Target, the SHSP domain-containing protein from Hadarchaeum: MVKLPMVAPEICAHYHSGQRYEIHVKLPMVKKENIELSFSKKGFCIKAPRDDVVFATCYKLELPVDTNRIKTKYYDVEGLLEIIAPLLKPVKTKRIPIE

Starting antibody Fv, with residues numbered sequentially along each chain: VH: EVQLQQSGPELVKPGASVKVSCKASGYTFTRFSMYWVKQNHGESLEWIAYIFTLSGRTFYNQKFQGKATVTLDKSSSTAFMHLNSLTSEDSAVYYCARQNNGLDFWGQGTLVTVSA VL: QAVVTQESALTTSPGETVTLTCRSSTGIGISDYTVNWVQEKPDHLFSGLIGVFNEREPGVPARFSGSLTGDKAVLTITGAQTEDEAIYFCALEYNMEKVFGGGTKLTVL

Predicted complex (target, then binder):
């Protein structure tokens, strides 16, 4: 019906200890059922129409993630989507002896 | 095995309406949005509509505003596209296609022929 | 009014590398679109090949790859096979508007 302008949402992505990404997407006043989130191992795309705009973007991640273990939580009062994306291959560390 | 099964071909007169169905199977219907696409005579493709299957919210190509109406029946995992006031220019093959990162799975197409 | 341009036809031979291109004539650069590629085989058989971030859809052979270069999207078939004879469409999406190219008919002889 009415063509809505597209706006890129604010995204903060934090890389935790070689194990996972924690991603926060700000979607103020978006209803949960209007959030479409799709992941590949290289990143994600989001579409979230509101009455006046459509929040939309694709966000590339530097390290591949395990799409079978993505977890999400939407905080509707804050308009905040939290995404937990474990790495496909978590970084392992070795103890290197000093000789 | 993801499948999108569309309803069969339609032969109709100008001014009539048709309703094309698209039944999804092999996946959770409400987790993937859907495009409807028109394949014009031969080869060119045009998007018609995009529907959020969880909410039922629909966005239309301006060209198809008033021509096409897309609806859902979530309980049967089925989307429908209604085309009204048909003319010969509406003769085409119509597809539903699942939106993932791209249009990964497509229905087999529904041929609509509008014959004077 | 987005115009998406592809080669109308290309001919290759089995084992050869062929590239198909996809351009937009809008003021929006190719990197601002969500780009995907689909294949049409005879009798209107459509399937996805390459999705966003140039990832192959499941089951798509490794000979298919996508890339973005400057002002165009590129589909490369490395070691074309006779079953790759098909029509290939790129699709550019901005704000849920999906604009298809005219399709490239690939003949493999």
């Amino acid at each position: 019906m009415v063509k809505l302008p597209m706006v890129a949402p604010e995204i903060c992505a934090h890389y935790h200890s070689g194990q996972r990404y924690e991603i926060h997407v700000k979607l103020p006043m978006v209803k949960k059922e209007n959030i479409e989130l799709s992941f590949s191992k290289k990143g994600f795309c989001i579409k979230a129409p509101r009455d006046d705009v459509v929040f939309a973007t694709c966000y590339k991640l530097e390290l591949p993630v395990d799409t079978n273990r993505i977890k999400t939580k939407y905080y509707d009062v804050e308009g905040l989507l939290e995404i937990i994306a474990p790495l496909l291959k978590p970084v392992k560390t070795k103890r290197i002896p000093i000789e | 095995e993801v499948q999108l099964q569309q309803s069969g071909p339609e032969l109709v007169k100008p001014g009539a309406s048709v309703k094309v169905s698209c039944k999804a199977s092999g996946y959770t219907f409400t987790r993937f949005s859907m495009y409807w696409v028109k394949q014009n005579h031969g080869e060119s493709l045009e998007w018609i509509a995009y529907i959020f299957t969880l909410s039922g919210r629909t966005f239309y190509n301006q060209k198809f505003q008033g021509k096409a109406t897309v609806t859902l029946d979530k309980s049967s995992s089925t989307a429908f596209m209604h085309l009204n006031s048909l003319t010969s220019e509406d003769s085409a093959v119509y597809y539903c296609a699942r939106q993932n990162n791209g249009l990964d799975f497509w229905g087999q197409g529904t041929l609509v022929t509008v014959s004077a | 009014q987005a115009v998406v341009t592809q080669e109308s036809a290309l001919t290759t031979s089995p084992g050869e590398t062929v590239t198909l291109t996809c351009r937009s004539s809008t003021g929006i650069g190719i990197s601002d679109y969500t780009v995907n590629w689909v294949q049409e085989k005879p009798d209107h058989l459509f399937s996805g090949l390459i999705g966003v971030f140039n990832e192959r859809e499941p089951g798509v052979p490794a000979r298919f790859s996508g890339s973005l270069t400057g002002d165009k999207a590129v589909l490369t078939i490395t070691g074309a096979q006779t079953e790759d004879e098909a029509i290939y469409f790129c699709a550019l999406e901005y704000n849920m508007e999906k604009v298809f190219g005219g399709g490239t008919k690939l003949t493999v002889l």

All structures and binding outcomes here are computed by a model, and none has been measured.

## Step 1: Heavy-chain S33G+R57K

S33 in CDR-H1 hydrogen-bonds to target E36 through both backbone and side chain, while R57 in CDR-H2 bonds to the backbone of target R50. What does shortening both side chains do?

Prediction: A gain, and both substitutions are carried forward. G33 keeps the backbone bond, and K57 rests against target P49. Heavy-chain Y50 trades its bond to target K47 for closer contact with E36. The serine hydroxyl looks dispensable, though neither substitution can be credited alone.

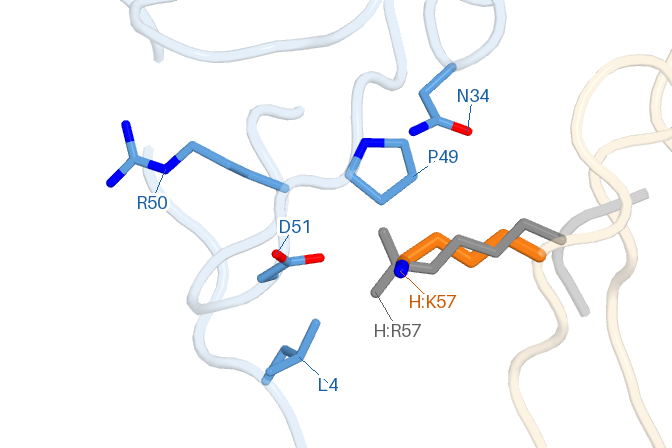
Heavy-chain R57K near target P49, R50 and D51, with the old side chain gray, the new one orange and target residues blue. Throughout, dashed lines are the polar contacts of just the one model drawn; only those that persist from model to model count as bonds in the text.

## Step 2: Heavy-chain F52H+K57H

In CDR-H2, F52 lies against target E36, K47 and P49, and K57 also touches P49. Can histidines fill these roles?

Prediction: The loss is large, and the model cannot place the antibody reliably. Smaller, more polar histidine may cover this patch poorly at position 52, but either substitution could be responsible.

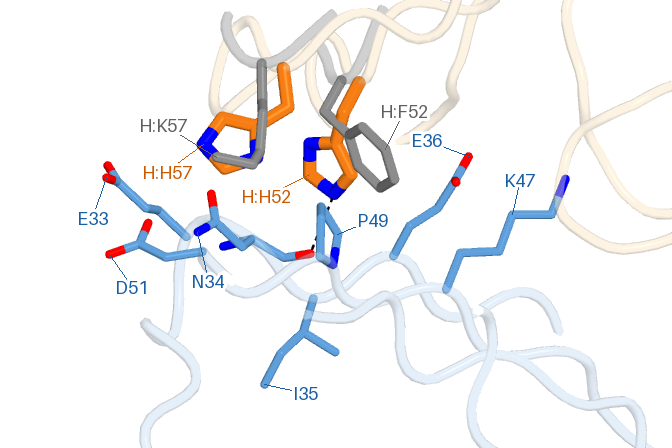
Heavy-chain F52H+K57H, with target residues including E36, K47 and P49.

## Step 3: Heavy-chain Y50A

Y50 in CDR-H2 hydrogen-bonds to target E36 and leans on both E36 and K47. Is a methyl group enough here?

Prediction: A large loss, with no dependable binding mode. Alanine has neither ring nor hydroxyl, so it probably leaves a gap beside these two strand residues.

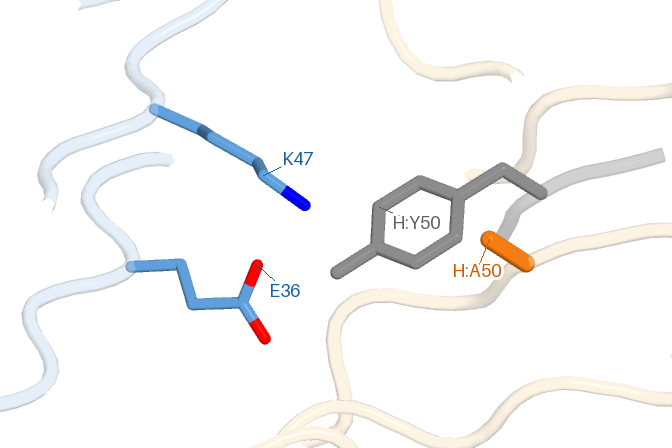
Heavy-chain Y50A beside target E36 and K47.

## Step 4: Heavy-chain L54N

L54 in CDR-H2 touches E33 in a target helix. How does a polar residue of similar size fare?

Prediction: Essentially no change, so L54 stays. Asparagine keeps the contact and adds a hydrogen bond to the E33 backbone. Contacts lost elsewhere, including heavy-chain F59 with target P49, may offset that bond.

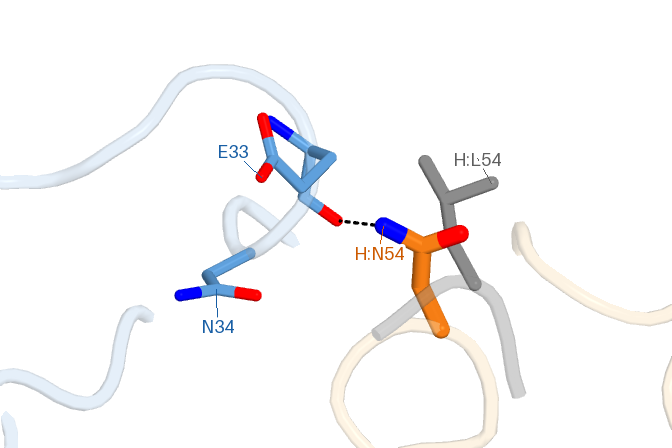
Heavy-chain L54N beside target E33 and N34.

## Step 5: Heavy-chain N101I

N101 in CDR-H3 hydrogen-bonds to target S38. What happens when a hydrophobic side chain takes its place?

Prediction: This is a gain, and I101 joins the best design so far. Isoleucine lies against target S38 and S40. Covering these small strand residues seems to be worth more than the hydrogen bond.

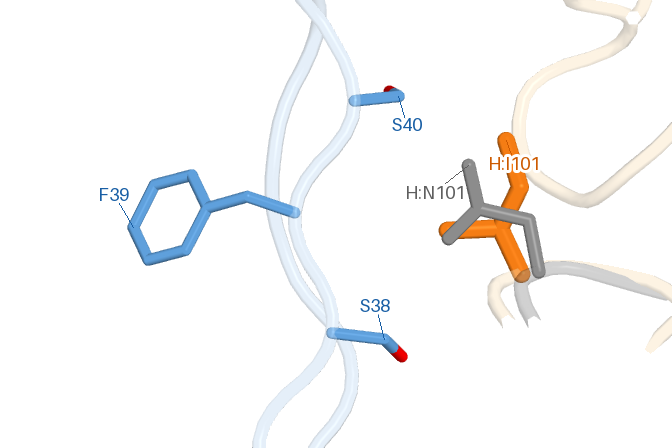
Heavy-chain N101I next to target S38, F39 and S40.

## Step 6: Heavy-chain N100S + light-chain E55A

N100 in CDR-H3 only grazes target S38, while E55 in CDR-L2 touches and hydrogen-bonds to target S40. Can both be trimmed?

Prediction: A large loss follows, and the antibody's position becomes uncertain. Removing the glutamate's bond is a plausible cause, although N100S may contribute.

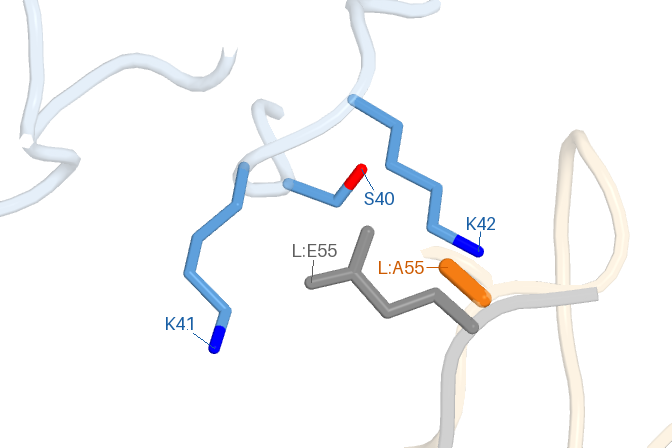
Light-chain E55A near target S40, K41 and K42, with the variant laid onto the earlier design's pose.

## Step 7: Heavy-chain F59I

F59 in CDR-H2 sits against target L4, P49 and V54. Does a branched aliphatic side chain suit this hydrophobic patch?

Prediction: A loss, so F59 stays for this step. Isoleucine only brushes L4 and V54, while light-chain Y94 and N95 lose contacts with target M6 and L4. In this setting, the shorter reach appears to loosen the hold on the target's N-terminal loop.

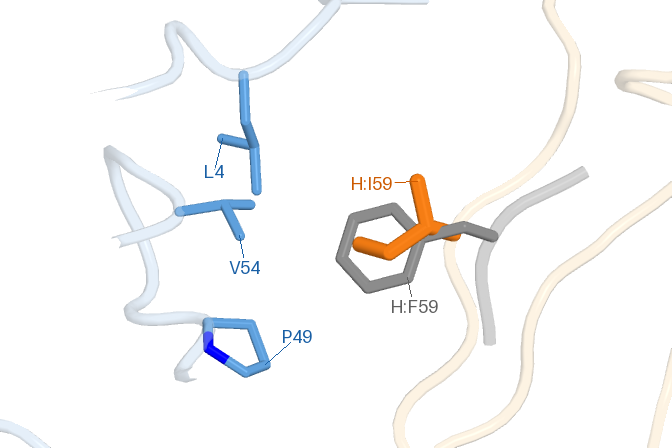
Heavy-chain F59I near target L4, P49 and V54.

## Step 8: Heavy-chain L54N+F59I

L54 still touches target E33, and F59 still covers target L4, P49 and V54. How do these two CDR-H2 substitutions behave together?

Prediction: Together they give a gain, and both are kept. N54 hydrogen-bonds to target N34, while I59 just skims V54. Elsewhere on the heavy chain, F52 reaches target V54, K57 forms a salt bridge with target D51 and N100 bonds to target S38, though S55 loses its contacts. Neither substitution helped alone, so the pair may let the loop settle differently.

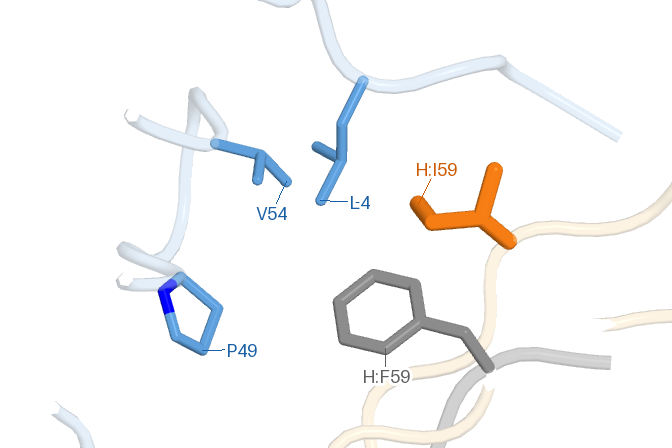
Heavy-chain F59I, one of the pair, near target L4, P49 and V54.

## Step 9: Heavy-chain Y35F

Y35, at the end of CDR-H1, makes only glancing contact with target K47. Does its hydroxyl matter?

Prediction: Removing it brings a loss. F35 is just as marginal, so the local contacts do not explain the result. Light-chain T34 leaves target C58 and light-chain E55 loses its hydrogen bonds, suggesting an indirect effect.

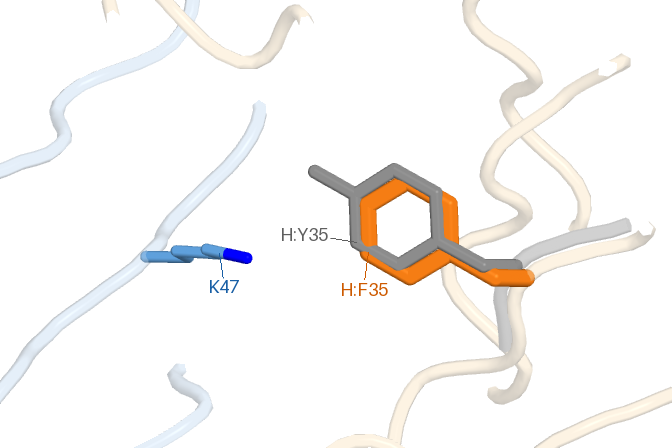
Heavy-chain Y35F near target K47.

## Step 10: Heavy-chain N54G+I101N

N54 touches target E33 and bonds to target N34, while I101 now covers target S38 and C45. What follows from glycine at the first site and the original asparagine at the second?

Prediction: The result is a loss. Both new residues make only faint contact, and N101 does not recover its bond to S38. This agrees with the preference for isoleucine in step 5, but the glycine may share the cost.

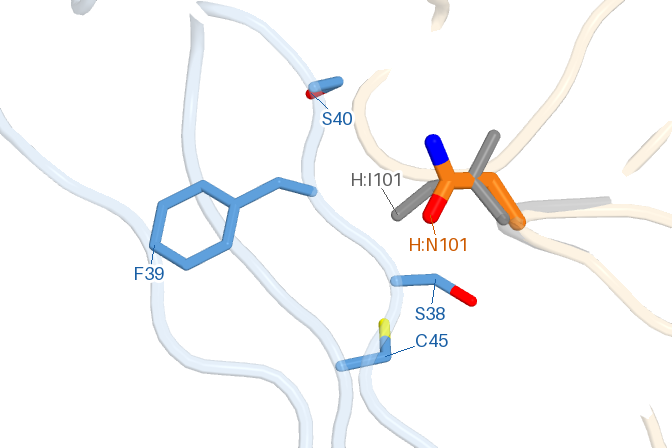
Heavy-chain I101N beside target S38, F39, S40 and C45.

## Step 11: Heavy-chain F52N + light-chain T34A

F52 spans target E36, K47, P49 and V54, and T34 in CDR-L1 touches target C58. Will smaller residues serve?

Prediction: A large loss, leaving no trustworthy placement. Giving up the broad phenylalanine surface is the likelier cause, though the two effects cannot be separated.

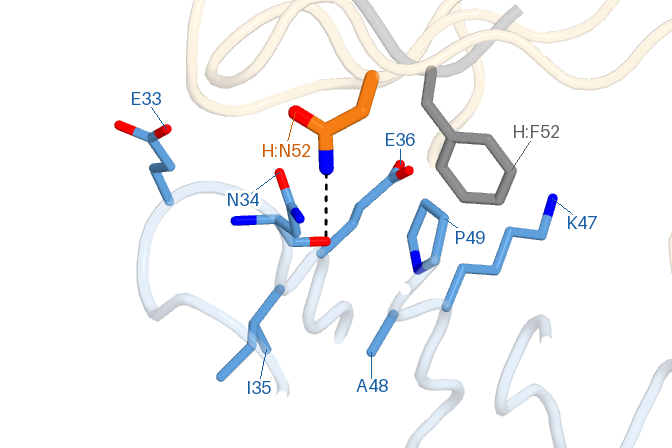
Heavy-chain F52N, with target residues including E36, K47 and P49.

## Step 12: Light-chain N54G

This asparagine in CDR-L2 lies just within reach of target K42. What does deleting its side chain do?

Prediction: Little changes, and the asparagine is retained. Glycine also grazes K42, while light-chain V52 and E55 each give up some contact. The side chain probably contributes little at this edge.

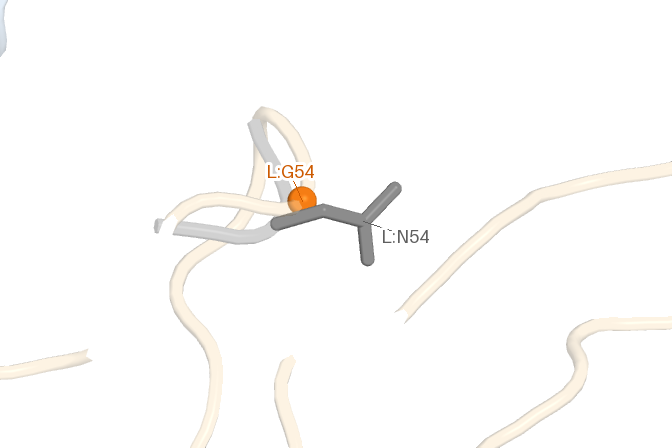
Light-chain N54G, with no target residue close enough to be drawn.

## Step 13: Heavy-chain F52L

The ring of F52 meets target E36, K47, P49 and V54. Can another hydrophobic residue stand in for it?

Prediction: Leucine gives a loss. It keeps E36 and P49 and picks up target N34, but misses K47 and V54. Heavy-chain N54 and N100 lose their hydrogen bonds, although Y35 gains one to K47. The ring's size and flat shape seem to matter as well as its hydrophobicity.

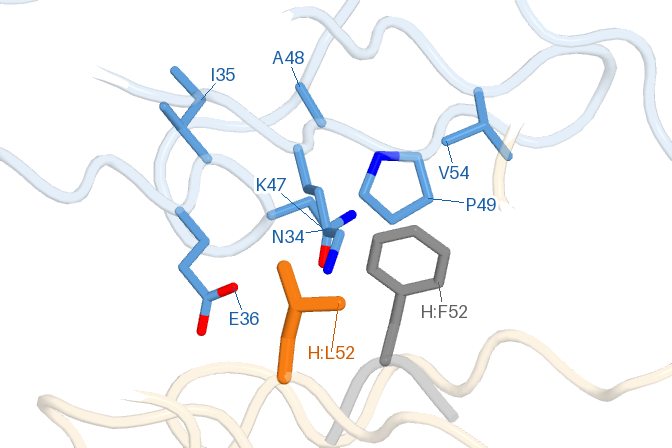
Heavy-chain F52L among target residues including N34, E36, K47, P49 and V54.

## Step 14: Light-chain E93Y

E93 in CDR-L3 forms a salt bridge with target K47. How does an aromatic ring compare with the charge?

Prediction: It comes out as a loss. Tyrosine lies against K47 but cannot pair with its charge, which likely explains the drop. Light-chain E55 also loses its bond to target S40.

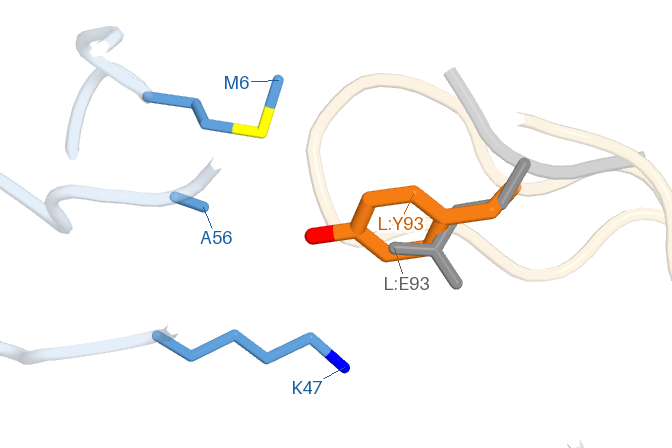
Light-chain E93Y near target M6, K47 and A56.

## Step 15: Heavy-chain Y50W + light-chain T34N

Y50 bonds to target E36 and touches target K47, while T34 rests on target C58. What do a larger ring and an amide do at these sites?

Prediction: The pair causes a large loss. W50 keeps the K47 contact without bonding to E36, and light-chain N34 hardly reaches C58. The salt bridge from heavy-chain K57 to target D51 also disappears. Tryptophan may fit poorly, but it was not tested alone.

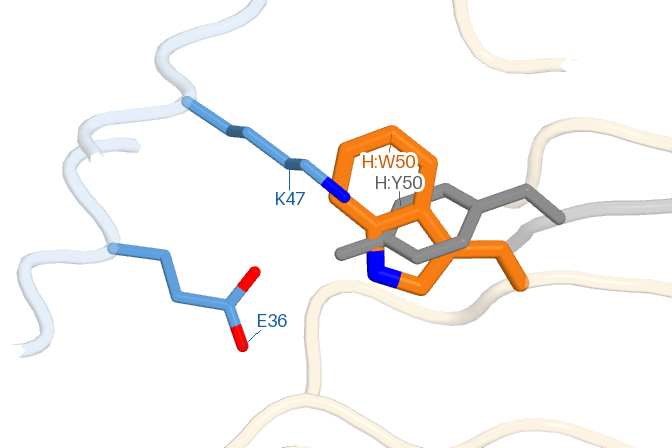
Heavy-chain Y50W beside target E36 and K47.

## Step 16: Heavy-chain G33T + light-chain F53A

G33 bonds to target E36 through its backbone. F53 in CDR-L2 nestles among target K42 to C45 and C58 to K60. What happens when the first grows and the second shrinks?

Prediction: Another large loss, with no settled pose. Alanine would leave most of the F53 site empty, and threonine might also crowd E36.

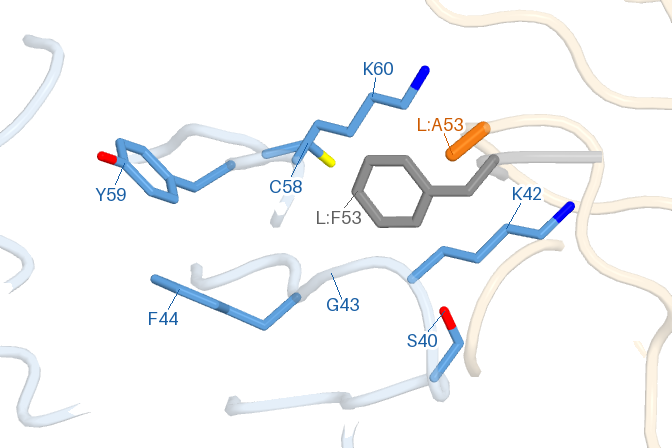
Light-chain F53A near target residues including K42, F44, C58 and K60, with the variant laid onto the earlier design's pose.

## Step 17: Heavy-chain F52L + light-chain E55H

F52 covers target E36, K47, P49 and V54, while E55 touches target S40 and K41 and hydrogen-bonds to both. How do leucine and histidine fare together?

Prediction: The loss is large, and the antibody shifts to a different pose. L52 now meets target Y75, E78 and L80, and H55 meets target P5 and V7. F52L alone cost less, suggesting that E55H further weakens the original arrangement.

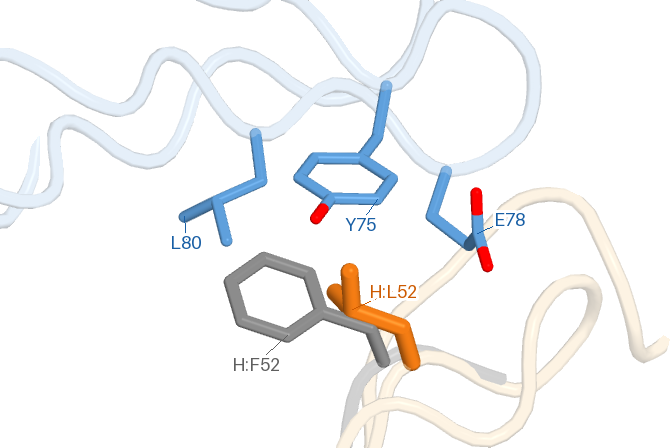
Heavy-chain F52L near target Y75, E78 and L80, with the old binder laid onto the new pose.

## What this target wants

The best design overall comes from step 8 and carries heavy-chain S33G+L54N+R57K+F59I+N101I. It shows a large predicted gain over the start, with moderate confidence in the modelled interface.

Final sequence: VH: EVQLQQSGPELVKPGASVKVSCKASGYTFTRFGMYWVKQNHGESLEWIAYIFTNSGKTIYNQKFQGKATVTLDKSSSTAFMHLNSLTSEDSAVYYCARQNIGLDFWGQGTLVTVSA VL: QAVVTQESALTTSPGETVTLTCRSSTGIGISDYTVNWVQEKPDHLFSGLIGVFNEREPGVPARFSGSLTGDKAVLTITGAQTEDEAIYFCALEYNMEKVFGGGTKLTVL

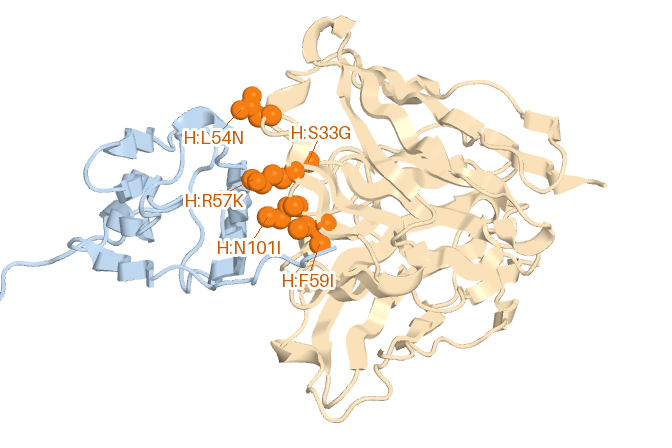
The final complex, with the target pale blue, the binder pale orange and side chains that differ from the start as orange spheres.

The predictions favor aromatic cover around target E36, K47 and P49, supplied by tyrosine at heavy-chain 50 and phenylalanine at heavy-chain 52. Target K47 also suits an acidic partner, light-chain E93. Near target S38 and C45, hydrophobic isoleucine at heavy-chain 101 does better than asparagine.

On the light chain, F53 fills the site around target F44 and C58, and E55 bonds to target S40 and K41. Both look worth keeping, although they were only changed alongside other residues.

The remaining heavy-chain gains come in pairs: G33 with K57, and N54 with I59. The latter pair helps only when combined.

The predictions argue against shrinking heavy-chain Y50 or F52, replacing the charge of light-chain E93 with a ring, or removing the hydroxyl of heavy-chain Y35, however slight its direct contact appears.